The starting design was an 80-residue minibinder that laid its three β-strands against the bleomycin resistance protein of Flavobacterium.

Target: MIEHIHPKLPMRNRAQTVEFYEKFLKFADVSAMPYPEYLILEKDNCELHFFLFENLVPEENYGQIYLRVRDIKSFYNELLSRNVPIHPNGNLEEKPWGQLEFSMLDPDNNLLTFGESL

Starting design: MEFRVAAAEIDDEYTITAWAKKRGRWFVSIFLVIDSLNDLESEFVGEFMRDMEKYFGDEFDEDAKEVALELVEEILEQLQ

Predicted complex (target, then binder):
């Protein structure tokens, strides 16, 4: 029995990752002490985990997650109203696979894709 | 090389993101959080020139600094 899946992504700087996800996406740091090289963020009962990898080369990072969201147009427009940076080619768009999607890159080049079924 | 910038003021801080496109792929090259726009030019230009040195080796093109300053102007326009 598998109960949950939590993505694990690399980060180069713990404080920077916390700042990006808290400021832009309103995740909360729920990490237990004393593990400073690991980060657990939570939003809407979903968890993202990060492990410290100081020597990561961002151009070589293919870390990706897909976040299924409800009311994606409202979510996207709220992000735009706060000038939250959207992926340069990742504006909200209907995709051939029946999803309305947009995307963001975090500071370590992890790709966040947000989607809702059409 | 293609660059884009985005800037936001959130909770009395300025958040600066710069993307570069290399070999058809976008990546975040700069992510800065600063308390004051007085620090913007020095911090952003410093990071940009460091990234350009990484990709161009020891030879900096003087045009790279001018590109950085143009991006700073775009950042300021987004914030004002």
């Amino acid at each position: 029995m598998i109960e949950h899946i939590h993505p694990k992504l690399p980060m180069r700087n713990r404080a920077q990752t916390v700042e990006f996800y808290e400021k832009f996406l309103k995740f909360a740091d729920v990490s237990a002490m004393p593990y400073p090289e690991y980060l657990i963020l939570e939003k809407d009962n979903c968890e993202l985990h990060f492990f410290l990898f100081e020597n990561l080369v961002p151009e070589e990072n293919y870390g990706q997650i897909y976040l299924r969201v409800r009311d994606i147009k409202s979510f996207y427009n709220e992000l735009l109203s706060r000038n939250v940076p959207i992926h340069p080619n990742g504006n909200l768009e209907e995709k051939p696979w029946g999803q309305l999607e947009f995307s963001m890159l975090d500071p370590d080049n992890n790709l966040l894709t947000f989607g809702e079924s059409l | 090389m293609e660059f884009r910038v985005a800037a936001a003021e959130i909770d009395d801080e300025y958040t600066i993101t710069a993307w570069a496109k290399k070999r058809g792929r976008w990546f975040v090259s700069i992510f800065l959080v600063i308390d004051s726009l007085n620090d913007l030019e020095s911090e952003f230009v410093g990071e940009f020139m460091r990234d350009m040195e990484k990709y161009f080796g020891d030879e900096f093109d003087e045009d790279a600094k001018e590109v950085a300053l143009e991006l700073v102007e775009e950042i300021l326009e987004q914030l004002q």

All structures and binding outcomes here were computed, not measured.

Binder F31 sat among target Q16, F20, F24 and P107, with binder I10, T15 and V33 along the same helical patch. Binder W19 and W26 covered the target loop bearing P85, H87 and P88. Binder R25 hydrogen-bonded to the backbone of target E59 and N61, and binder V28 rested on target L105 and P107.

## A6E

Binder A6, in the first strand, only grazed target P85. The A6E mutant was classified as affinity-neutral in the prediction and was not kept. Glutamate lay more fully against the proline, while binder R25 lost its hydrogen bond to target N61, so a small gain and loss may have cancelled.

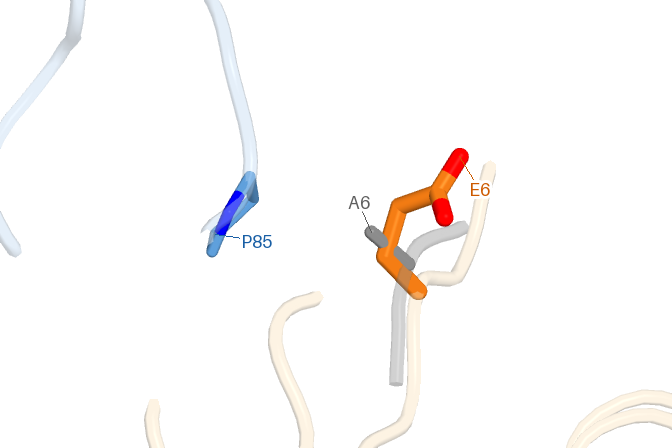
A6E beside target P85, with the old side chain gray, the new one orange and the target blue. These views use one predicted model apiece and draw its polar contacts as dashes; the text goes by what most predictions agree on, which may be fewer bonds.

## F31A

This change removed the third-strand ring that contacted target Q16, F20, F24 and P107. The computed call on F31A was far worse. The mutant could not be placed reliably, probably because a methyl group left this largely hydrophobic site unfilled.

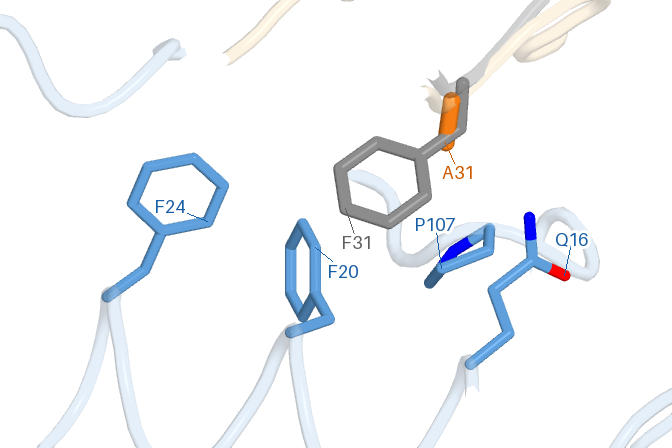
F31A with target Q16, F20, F24 and P107.

## E13H

Binder E13, in the second strand, formed a salt bridge with target K23 but lay near the like-charged target E19. E13H was predicted to leave the complex essentially as stable as before and was not retained. Histidine made no lasting contact, and binder D11 took over the salt bridge, which may have compensated.

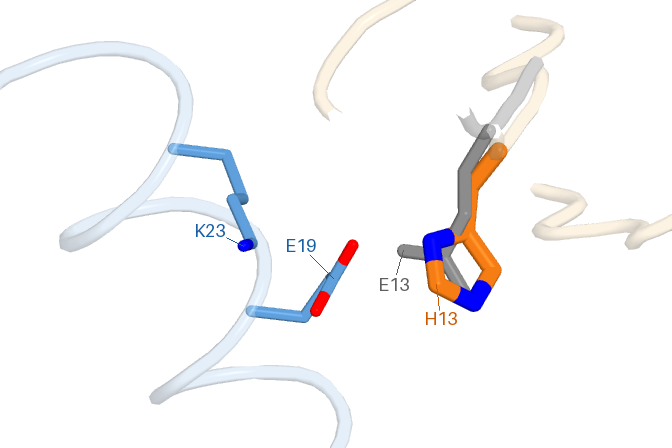
E13H with target E19 and K23.

## I10V/E13R/F31I

Binder I10 touched target K23 and F24, binder E13 paired with that lysine, and binder F31 occupied the site around target F20. Judged against the working design, this mutant's predicted hold was far looser. No dependable pose emerged. Loss of the ring was a plausible cause, given F31A, but the three changes were not separated.

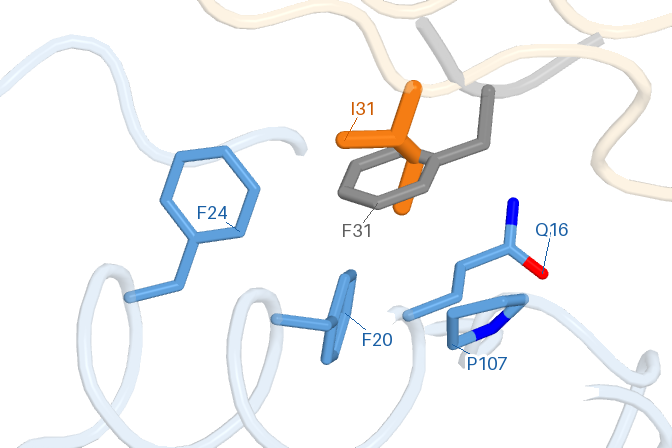
F31I with target Q16, F20, F24 and P107.

## D11V/F31Q/K54N

Binder D11, in a loop, and K54, in the first helix, had no stable contacts, whereas binder F31 lay against target F20 and F24. The predicted classification was affinity-reducing. The binding mode was uncertain. A polar amide may have suited the aromatic site poorly, though the other changes could have contributed.

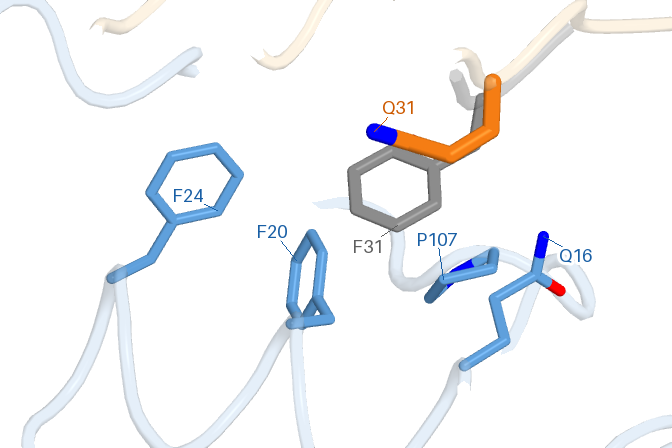
F31Q, with the mutant laid onto the earlier design's pose, beside target Q16, F20, F24 and P107.

## F27Q

Binder F27, in the third strand, leaned on target N109. The computed call on F27Q was far better, and it became the working design. Glutamine kept that contact and also reached target E59, although binder V28 lost its backbone hydrogen bond to target N109. An amide probably matched these polar neighbours better than a phenyl ring did.

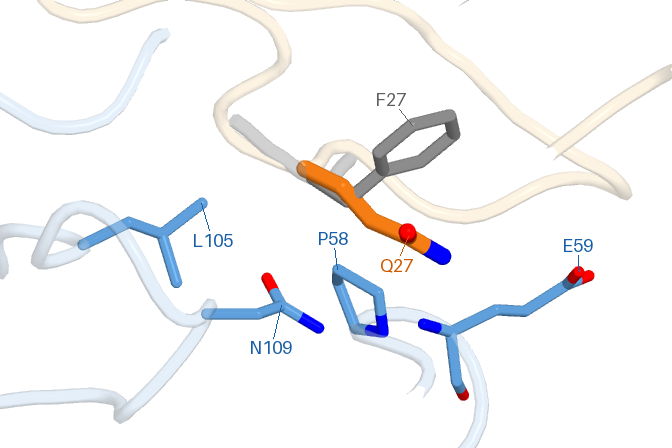
F27Q with target P58, E59, L105 and N109.

## I10F

In the working design, first-strand I10 contacted target F24. As modelled, I10F left the stability of the complex about unchanged, and it was set aside. The ring touched target R82 as well as F24, but isoleucine apparently already supplied the useful hydrophobic contact.

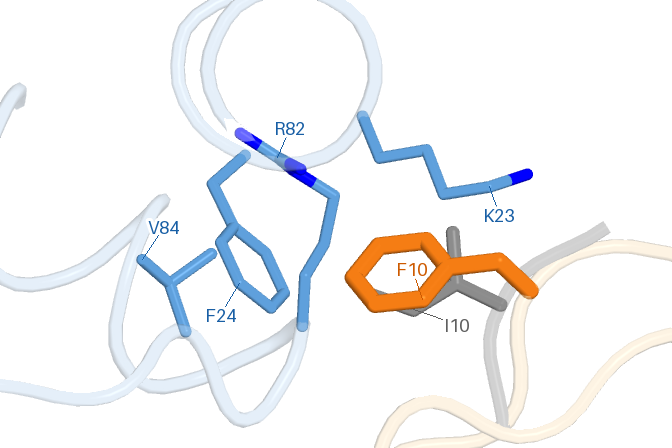
I10F with target K23, F24, R82 and V84.

## A6G/V33L/Y55A

Binder A6 brushed target P85, and binder V33 touched target E19 and K23. From the binder's first helix, Y55 hydrogen-bonded to target R12 and lay on target V57 and P58. Compared with the working design, the mutant's expected hold was much looser.

Binder G6 and A55 made no persistent contacts and L33 kept only target E19, although binder V28 regained its bond to target N109. Thinner packing at several sites may explain the drop, which could not be assigned to any one change.

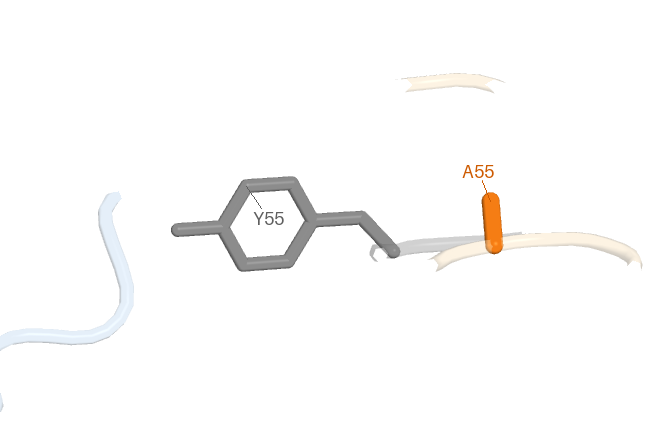
Y55A, with the old binder laid onto the new pose and no target residue close enough to draw.

## A8L

Binder A8, in the first strand, sat against target N83. A8L was predicted to reduce affinity sharply. Leucine added contact with target F24, and binder V28 recovered its bond to target N109. However, binder R23 lost a salt bridge to target E59, and binder Y55 left target V57. The extra bulk may have shifted the binder at the expense of distant contacts.

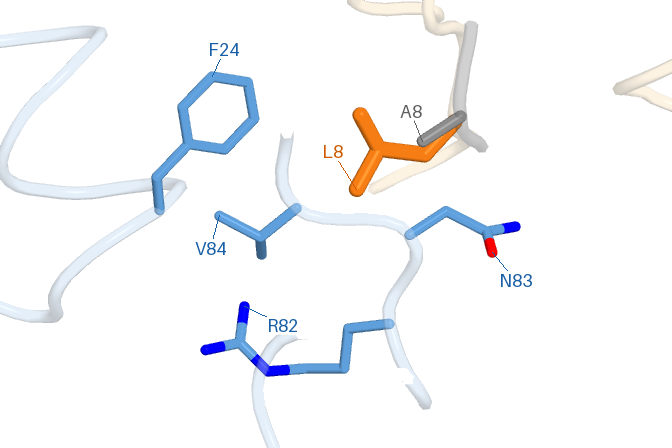
A8L with target F24, R82, N83 and V84.

## T15Y

Binder T15, in the second strand, touched target K23 and F24. The prediction for T15Y came out better, and the change was carried forward with F27Q.

Tyrosine kept both contacts and added packing and a hydrogen bond with target E19. A ring tipped with a hydroxyl seemed to suit this mixed hydrophobic and charged surface. Elsewhere, binder D11 replaced E13 as the partner of target K23, binder V28 regained its bond to target N109, and binder V33 lost contact with target E19.

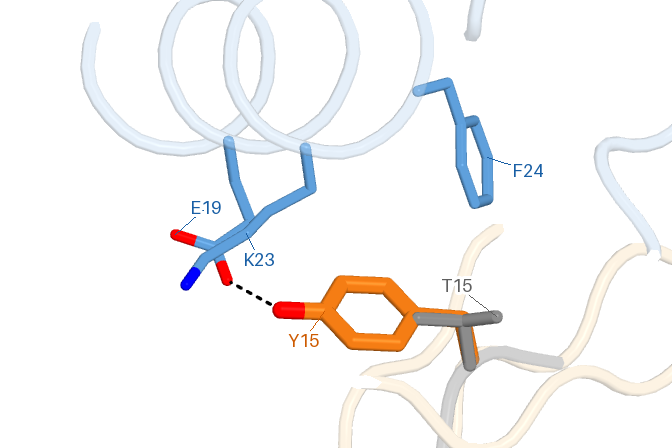
T15Y with target E19, K23 and F24.

## F31W

Binder F31 still nestled among target Q16, F20, F24 and P107. The computed outcome of F31W was a complex of about the same stability, so the working design kept phenylalanine. Tryptophan preserved those contacts and extended to target E19, suggesting that the site had room for a larger aromatic group.

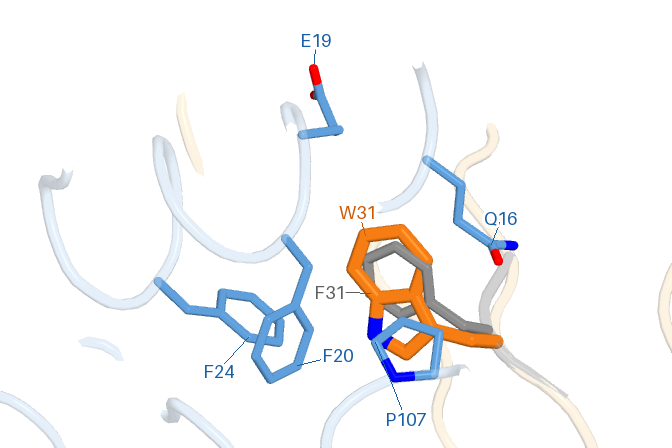
F31W with target Q16, E19, F20, F24 and P107.

## F31L

Here a branched aliphatic side chain replaced the same binder ring beside target F20 and F24. Against the working design, the modelled hold was far looser. Leucine retained target Q16 and P107 but lost both phenylalanines. Hydrophobicity alone appeared insufficient without the reach and flat face of a ring.

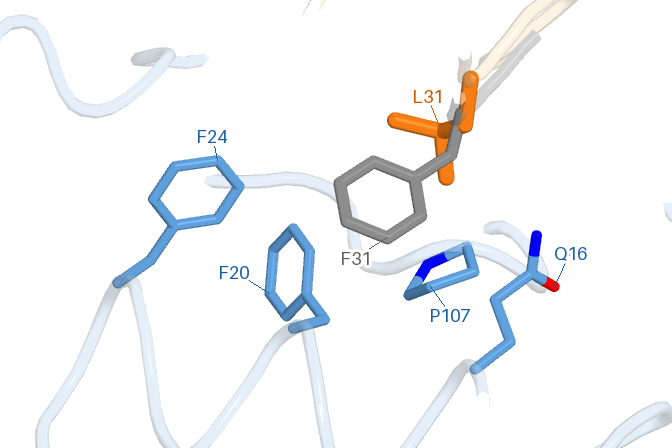
F31L with target Q16, F20, F24 and P107.

## W26L

Binder W26, in the third strand, covered target H87 and P88. W26L was classified as affinity-reducing in the prediction. Leucine touched the same residues, while binder R23 gained contacts with target E59 and E60 and binder Q27 hydrogen-bonded to target N109. These contacts did not explain the decline, though leucine's smaller surface might.

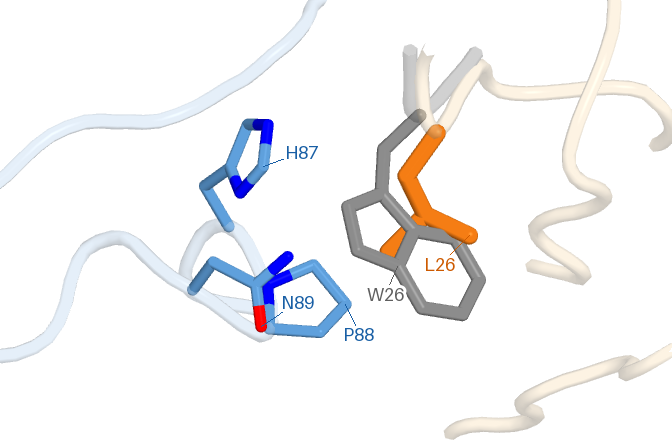
W26L with target H87, P88 and N89.

## F31W/N38E/Q78E

Binder F31 filled the site at target F20 and F24, while binder N38 and Q78, in the first and second helices, had no regular target partners. The computed call was better, and all three changes entered the working design.

Binder W31 again added target E19 to its neighbours and this time made a backbone hydrogen bond with target Q16. Binder R4 and T17 lost contact with target P88 and P85, respectively. Since F31W alone had been neutral, one or both glutamates presumably helped indirectly, as neither settled against the target.

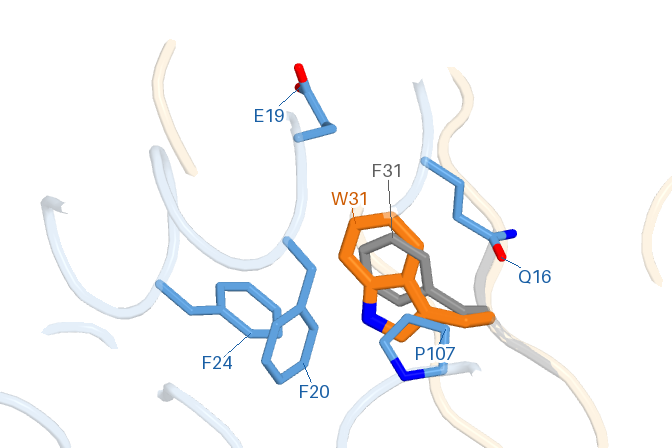
The F31W change of this mutant with target Q16, E19, F20, F24 and P107.

## E13D/W19F/Y55H

Binder E13 lay near target E19, second-strand W19 rested on target P85 and P88, and binder Y55 engaged target R12, V57 and P58. Together the changes left predicted stability about level and were not adopted.

Aspartate stayed near the like charge, phenylalanine kept both prolines and added target L105, and histidine only skimmed target E59. Binder A6 and T17 gained contact with target P85, while binder W31 lost its bond to target Q16. Either gains offset losses, or the tyrosine's contacts mattered little.

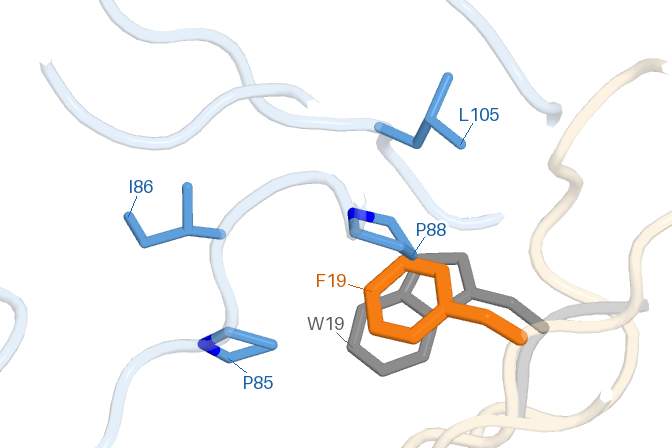
W19F with target P85, I86, P88 and L105.

## K65E

Binder K65, in the second helix, had no sustained target contact. Judged against the working design, the K65E mutant's predicted hold was neither firmer nor looser, and lysine stayed. Glutamate also found no partner, suggesting that added negative charge was not helpful everywhere.

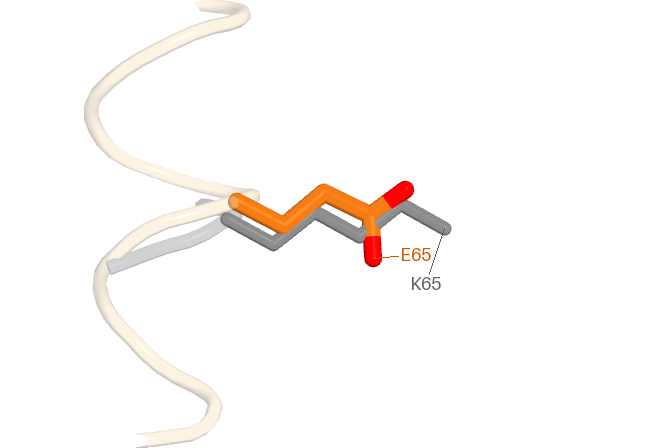
K65E, with no target residue near enough to draw.

## W19I

Binder W19 spanned target P85 and P88. The computed classification of W19I was strongly affinity-reducing. Isoleucine reached only target P88, and other contacts rearranged: binder A8 moved from target N83 to F24, binder E9 formed a backbone hydrogen bond with target R82, and binder D11 lost its salt bridge. An aromatic face across both prolines, which phenylalanine had also provided, probably helped seat the sheet.

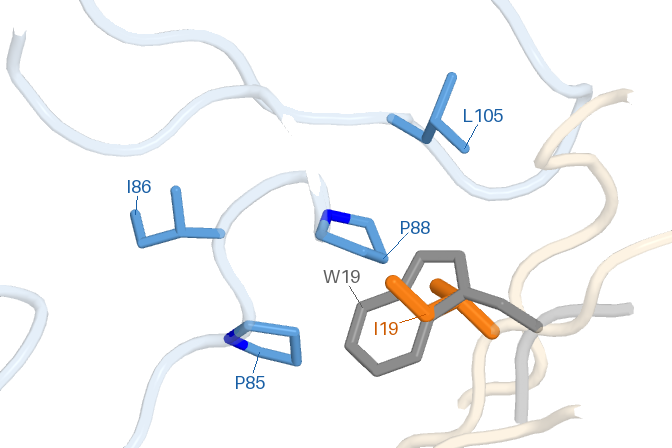
W19I with target P85, I86, P88 and L105.

## W31F

Binder W31 contacted target Q16, E19, F20, F24 and P107, and this change restored phenylalanine with binder E38 and E78 still present. The predicted call was worse, so tryptophan stayed. Contact with target E19 and the hydrogen bond to target Q16 disappeared, and binder V28 left target P107, though binder T17 regained target P85. Tryptophan's advantage thus seemed to depend on the surrounding sequence.

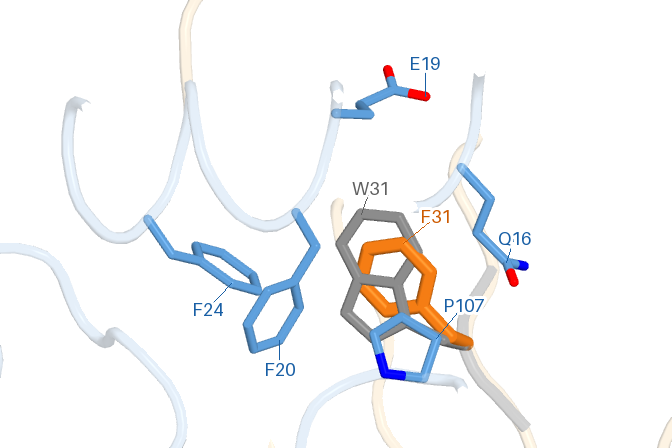
W31F with target Q16, E19, F20, F24 and P107.

## The final design

The best design carried T15Y/F27Q/F31W/N38E/Q78E. It was predicted to bind far better than the start, with a confidently modelled interface.

Final design: MEFRVAAAEIDDEYYITAWAKKRGRWQVSIWLVIDSLEDLESEFVGEFMRDMEKYFGDEFDEDAKEVALELVEEILEELQ

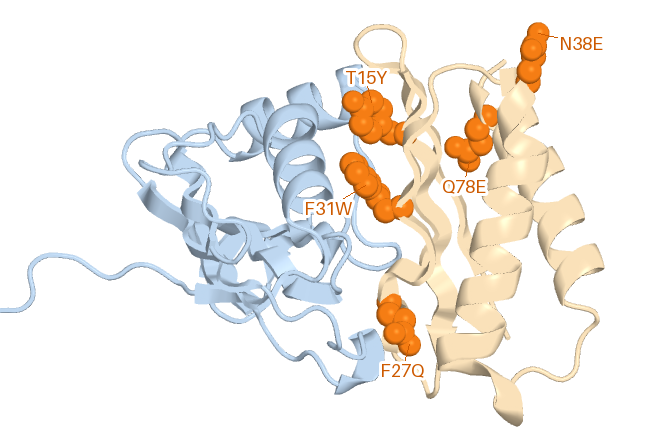
The whole final complex, with the target pale blue, the binder pale orange and side chains that differ from the start as orange spheres.

The predictions favored aromatic side chains on two target patches. At target F20, F24 and P107, binder position 31 needed a ring, with tryptophan preferred once N38E/Q78E was present. On the target's P85–P88 loop, they favored tryptophan at binder position 26 and an aromatic residue at 19, where phenylalanine was tolerated in a combined mutant.

Beside these patches, they favored side chains able to hydrogen-bond: tyrosine at binder position 15, facing target E19, and glutamine at 27, which in the final design bonded to the backbone of target E59. Binder K22, R23 and R25 also engaged that glutamate, and binder D11 paired with target K23, but their individual contributions were not isolated, nor was that of binder Y55.

The changes to avoid, by these predictions, were non-aromatic replacements at binder positions 19, 26 and 31, and leucine-sized bulk in place of alanine at position 8, where a local gain in packing came with losses across the interface.